Engineer: The target is molybdopterin synthase sulfur carrier subunit, and the site mixes exposed aromatic rings with charged side chains. How does a 70-residue minibinder cover a surface that is both oily and polar?

Target: MRVRLRFFAALRERMGARAERSVEPGTTVGALWRALVAERPELAATRVRFAVNETYVEPSHRLADGDEVAFFPPVSGGA

Starting binder: EEEEEEEEEEDEGDLNEEELKKKAIARIRRYFQRKIRRILKKSKDGDEEAIAAIRKTRKSFRRLLRDLLA

In silico complex, binder last:
Amino acid sequence: MRVRLRFFAALRERMGARAERSVEPGTTVGALWRALVAERPELAATRVRFAVNETYVEPSHRLADGDEVAFFPPVSGGA
Amino acid sequence: EEEEEEEEEEDEGDLNEEELKKKAIARIRRYFQRKIRRILKKSKDGDEEAIAAIRKTRKSFRRLLRDLLA
């Protein structure tokens, strides 16, 4: 199945604003993120939050065909 | 006619962390606002389903922003 990706803040600059990806049926948002981290290990330090179709979700949320997944890194002032 | 450089991206080297943070938050806010606009465009006045969807979208934005700003 196919999903669209959106990246915000610092992730937007590294990954680009948008992408598309094929995933296996039953894939969760968290699993999708882990697959991205496997391709780019430097992302492992980033604790991201997720939205699916403009709704804030937990990493256990299961994706459906045609979903848009947004990834948001921390935006706190700099710790 | 007129040039198309009004959307000149700022020199990011000059932006401090506070300004970069504000830009990121604004972009995130626009992300959720796009859904609200889409709902309003399709709905009629007094559409209870649309009102509930907008309220849910605003709640998602507030909760997400709180977690991102921790």

Analyst: Every structure and outcome here is computed from a model of the interface, not measured. Substitutions are in the binder, and each mutant faces the incumbent, the best design so far.

Engineer: Glu12 has no steady partner, Lys21 touches target Val75, and Leu64 meets target Arg49, Tyr56 and Phe72. If we make E12M/K21I/L64K, do we lose affinity?

Analyst: Yes, predicted affinity falls sharply, and no reliable pose emerges. Burying lysine against aromatic rings is a plausible cause, though not isolated.

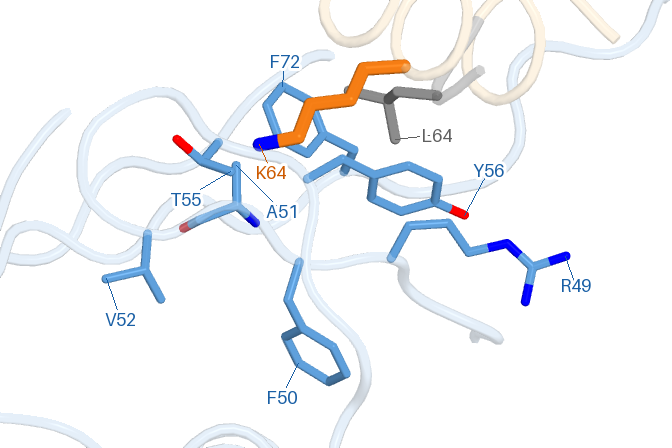
L64K overlaid on the incumbent's pose near target Arg49, Tyr56 and Phe72, with the old side chain gray, the new orange and target residues blue. The close-ups each come from a single predicted structure, whose polar contacts are dashed; the text follows the consensus of the predictions, so the two can differ.

Engineer: Arg27 touches target Phe8 and Arg12, and Ile28 bridges target Phe8 and Phe72. Tyr31 meets both rings, target Ala70 and target Glu54, whose backbone it hydrogen-bonds. Would dropping R27V/I28V/Y31W mean missing a better binder?

Analyst: No, drop it; modelled binding declines. Trp31 reaches more residues but loses the hydrogen bond, while each valine retains only one ring. Those losses may outweigh the added coverage.

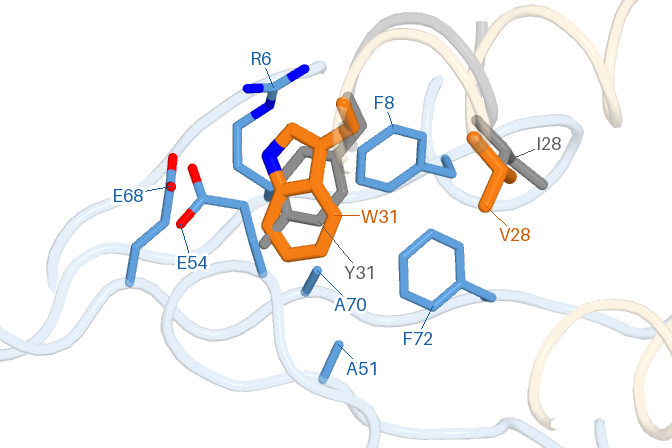
Y31W and I28V beside target Phe8, Glu54 and Phe72.

Engineer: E12Q/L64A replaces the free glutamate and the leucine against target Arg49, Tyr56 and Phe72. Should it bind worse than the incumbent?

Analyst: Yes, far worse in the prediction. Gln12 grazes target Glu13. Ala64 keeps both rings but loses target Arg49, and the binder's Asp67 and Leu68 shed contacts, suggesting that bulk here supports neighboring packing.

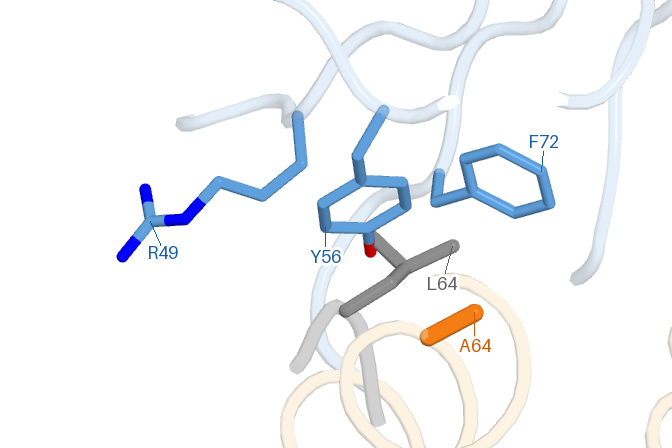
L64A beside target Arg49, Tyr56 and Phe72.

Engineer: Ile28 and Tyr31 cover the target's phenylalanines, and Ser60 hydrogen-bonds to target Tyr56's backbone. What does I28M/Y31I/S60D do to binding?

Analyst: Predicted binding becomes much weaker, without a dependable pose. Reshaped packing or a carboxylate near the target backbone could be responsible.

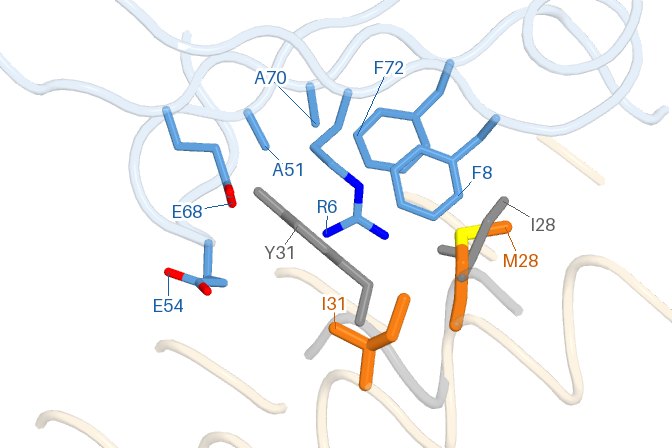
Y31I and I28M overlaid on the incumbent's pose near target Phe8 and Phe72.

Engineer: Thr57 grazes target Glu54, and Ser60 rests on target Tyr56. After T57K/S60T, does binding go down?

Analyst: Yes, computed binding goes down. Lys57 gains a salt bridge to target Glu54 and Thr60 an extra hydrogen bond, but binder Tyr31 leaves target Phe72. The polar gains may not repay the disturbed packing.

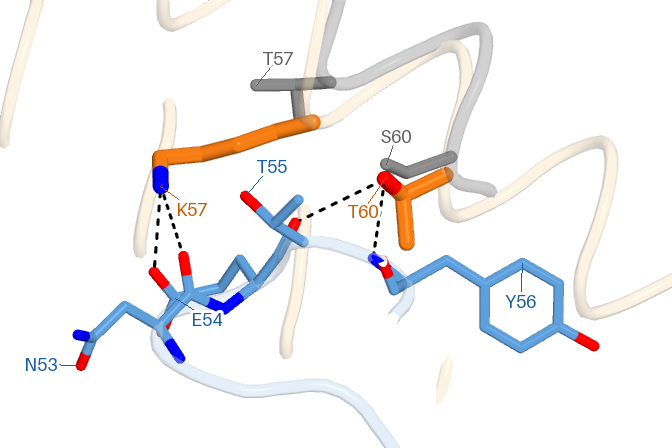
S60T and T57K beside target Asn53, Glu54, Thr55 and Tyr56.

Engineer: Tyr31 hydrogen-bonds to target Glu54, while Lys56 only brushes target Thr55. If we make Y31M/K56F, do we lose affinity?

Analyst: Yes, predicted affinity falls. Met31 still touches both target phenylalanines but lacks the hydrogen bond, which probably matters. Phe56 remains peripheral.

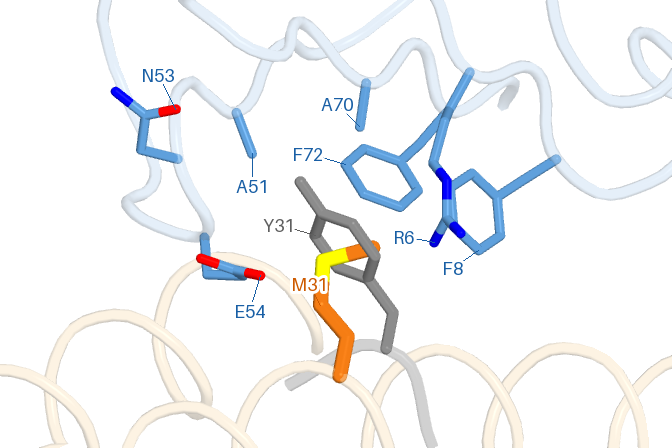
Y31M beside target Phe8, Glu54 and Phe72.

Engineer: Glu3 has no steady partner. Leu68 touches target Arg49 and Phe72, with backbone hydrogen bonds to target Val75 and Ser76. Would dropping E3D/L68V mean missing a better binder?

Analyst: Yes, keep it; it is predicted to bind better and becomes the incumbent. Val68 loses the Ser76 bond but adds packing against target Val75. Since Asp3 makes no lasting contact, the compact valine's fit is the likelier explanation.

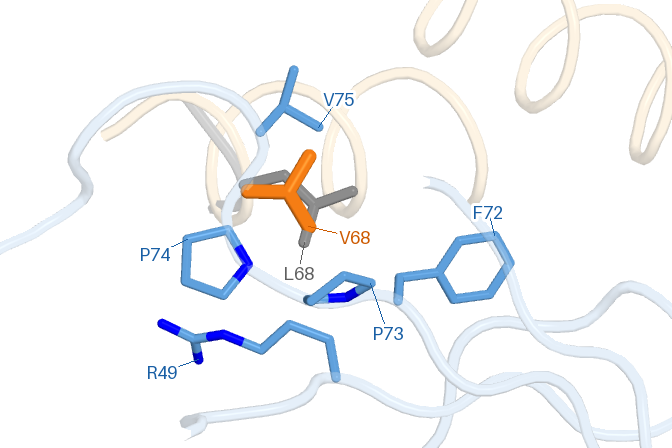
L68V beside target Arg49, Phe72 and Val75.

Engineer: Glu1 is off the interface, Lys56 brushes target Thr55, and Leu64 now touches only target Tyr56 and Phe72. Should E1D/K56R/L64I bind worse than the incumbent?

Analyst: No, it is expected to bind better, so all three substitutions carry forward. Arg56 settles against target Thr55, Ile64 keeps both rings, and binder Phe32 reaches target Phe72. The helices may seat more snugly, though no single substitution can claim the credit.

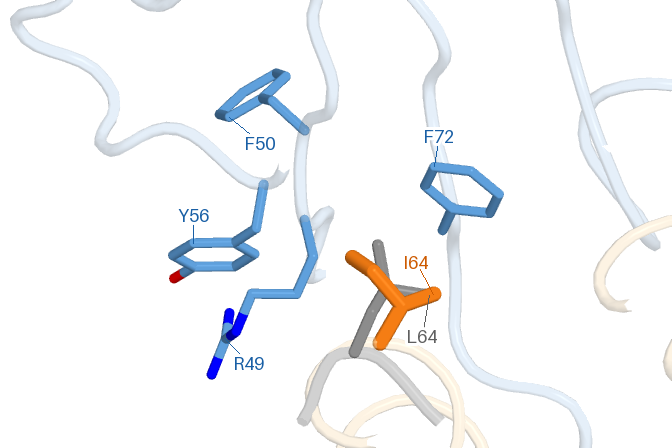
L64I beside target Tyr56 and Phe72.

Engineer: Lys21 leans on target Val75, and Tyr31 on target Phe8, Glu54 and Phe72. What consequence does K21H/Y31I have?

Analyst: Modelled binding becomes much weaker, with no trustworthy pose. Both mutants carrying Ile31 fare badly, perhaps because it supplies neither ring nor hydroxyl.

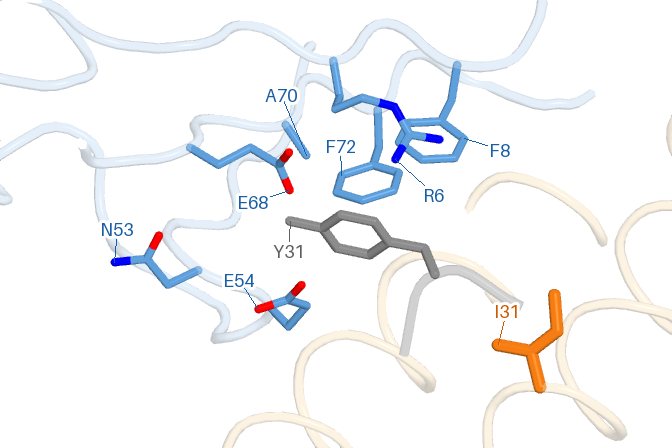
Y31I overlaid on the incumbent's pose near target Phe8, Glu54 and Phe72.

Engineer: Binder Glu12 now lies near target Glu13, and binder Arg27 against target Arg12, both like-charge pairs. Lys21 touches target Val75. After E12F/K21R/R27Q, does binding go down?

Analyst: Yes, it goes down in the prediction. Both repulsions disappear and Gln27 hydrogen-bonds to target Ala9's backbone, while Arg21 only skims target Val75 and Ser76. The contacts do not clearly explain the decline.

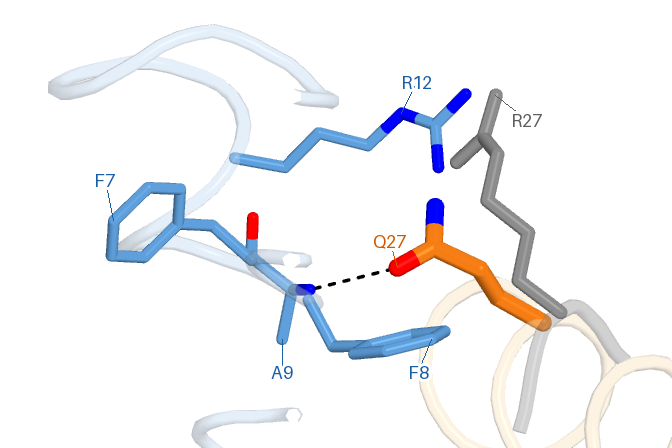
R27Q beside target Phe8, Ala9 and Arg12.

Engineer: Lys21 meets target Val75, Phe32 meets target Glu54 and Phe72, and binder Ala70 grazes target Arg47. If we make K21R/F32E/A70G, do we lose affinity?

Analyst: Yes, computed affinity falls steeply. Arg21 touches target Val75 and Ser76, but Glu32 and Gly70 have no steady partners. Trading a ring for a carboxylate near target Glu54 probably costs packing and adds repulsion.

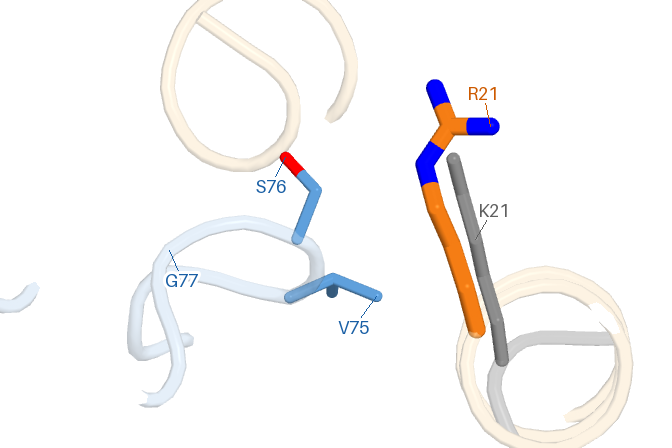
K21R beside target Val75, Ser76 and Gly77.

Engineer: Ile28 spans the target's phenylalanines, and Asp67 forms a salt bridge with target Arg49. Would dropping I28V/D67W mean missing a better binder?

Analyst: No, drop it; predicted binding declines. Trp67 spreads across target Arg47, Arg49, Phe72 and Pro74, but the salt bridge goes, Val28 misses target Phe8, and binder Val68 loses packing. The large ring may displace its neighbor.

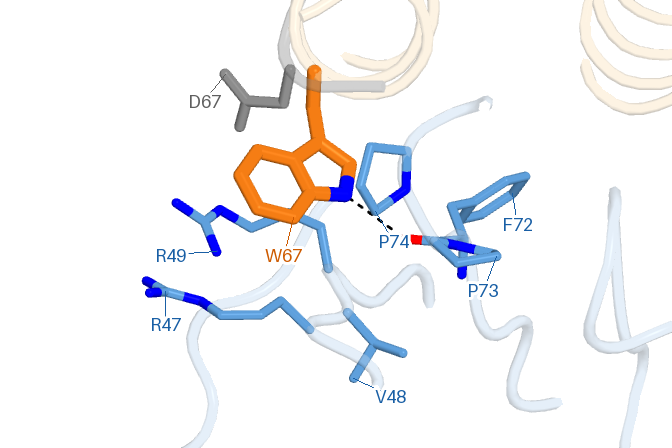
D67W beside target Arg47, Arg49, Phe72 and Pro74.

Engineer: Glu5 grazes target Arg18, Glu12 sits near target Glu13, and Tyr31 covers target Phe8 and Phe72. Should E5Y/E12H/Y31N bind worse than the incumbent?

Analyst: Yes, it is expected to bind far worse, and its placement is uncertain. Asparagine is probably too small and polar to cover those rings, though the loop substitutions may contribute.

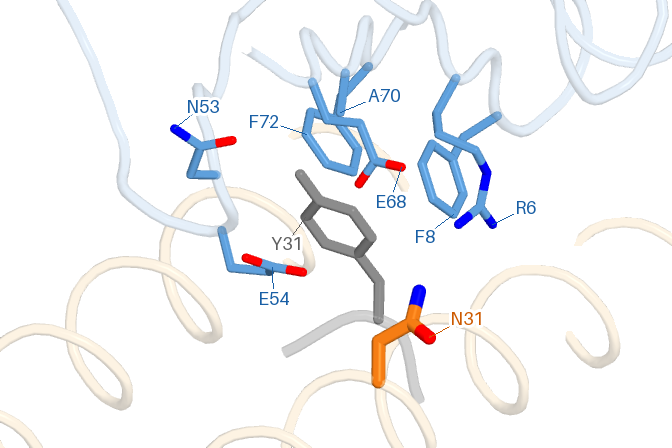
Y31N overlaid on the incumbent's pose near target Phe8, Glu54 and Phe72.

Engineer: Ile28 and Ile64 both touch target Phe72, one from each helix. What does I28K/I64R do to binding?

Analyst: Predicted binding becomes much weaker, and no convincing complex forms. Both charges would presumably have to shed water against a nonpolar surface.

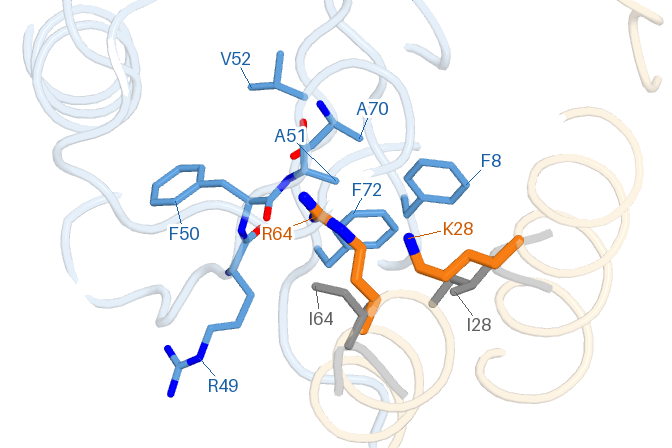
I64R and I28K overlaid on the incumbent's pose near target Phe8, Arg49 and Phe72.

Engineer: Ile28 and Tyr31 share target Phe8 and Phe72. After I28L/Y31H, does binding go down?

Analyst: Yes, modelled binding drops greatly, leaving the pose unresolved. Leucine branches differently and histidine is shorter and more polar, so exact shape may matter here.

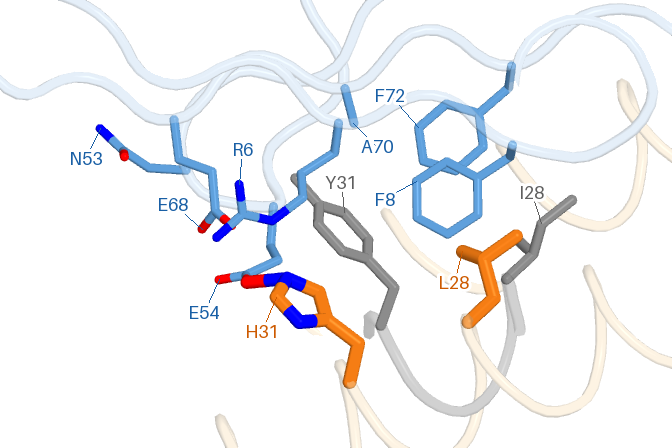
Y31H and I28L beside target Phe8, Glu54 and Phe72.

Engineer: Arg56 rests on target Thr55, and Ile64 on target Tyr56 and Phe72. If we make R56A/I64R, do we lose affinity?

Analyst: Yes, predicted affinity falls sharply, with no reliable pose. Every mutant with a positive charge at binder position 64 fares this way, plausibly because it lands among rings and near target Arg49.

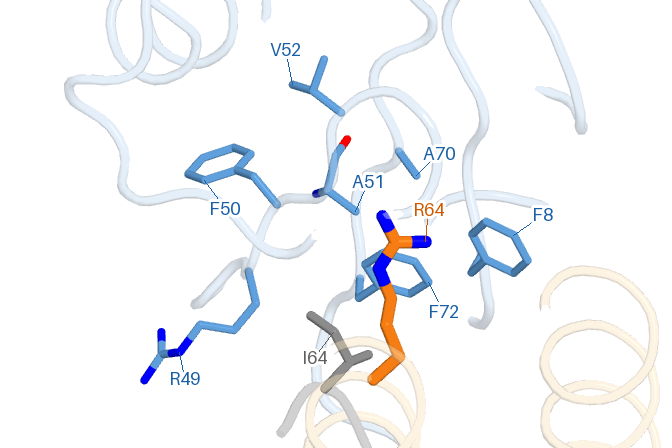
I64R overlaid on the incumbent's pose near target Arg49 and Phe72.

Engineer: Which design comes out best?

Analyst: The one carrying E1D/E3D/K56R/L64I/L68V, predicted to bind far better than the start.

Its sequence: DEDEEEEEEEDEGDLNEEELKKKAIARIRRYFQRKIRRILKKSKDGDEEAIAAIRRTRKSFRRILRDVLA

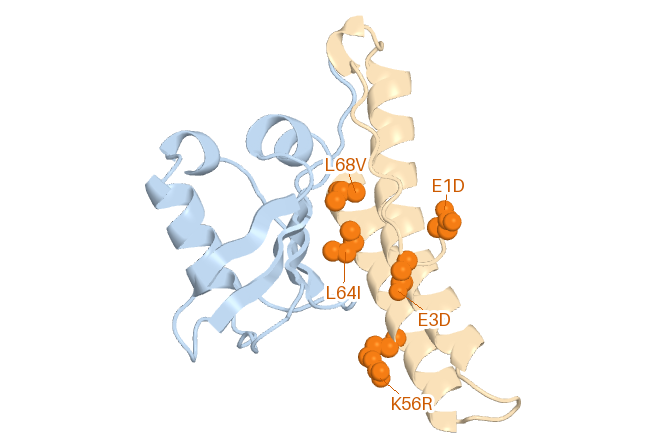
The final complex, with the target pale blue, the binder pale orange and side chains that differ from the start as orange spheres.

Engineer: What does this target want from a binder?

Analyst: The predictions favor closely fitted nonpolar cover over target Phe8, Tyr56 and Phe72. On the binder's first helix, that means Ile28, Phe32 and Tyr31, which also hydrogen-bonds to the target backbone. On the second, it means branched Ile64 and compact Val68. Around the rim, the favored design pairs binder Arg38, Arg63 and Asp67 with target Glu54, Glu58 and Arg49 respectively, and sets Arg56 and a small Ser60 against target Thr55.

Because substitutions come in groups, individual preferences remain inferences. Still, the predictions argue against charges at binder positions 28, 32 and 64, shrinking 28 or 64, replacing Tyr31, and adding rim contacts at the expense of central packing.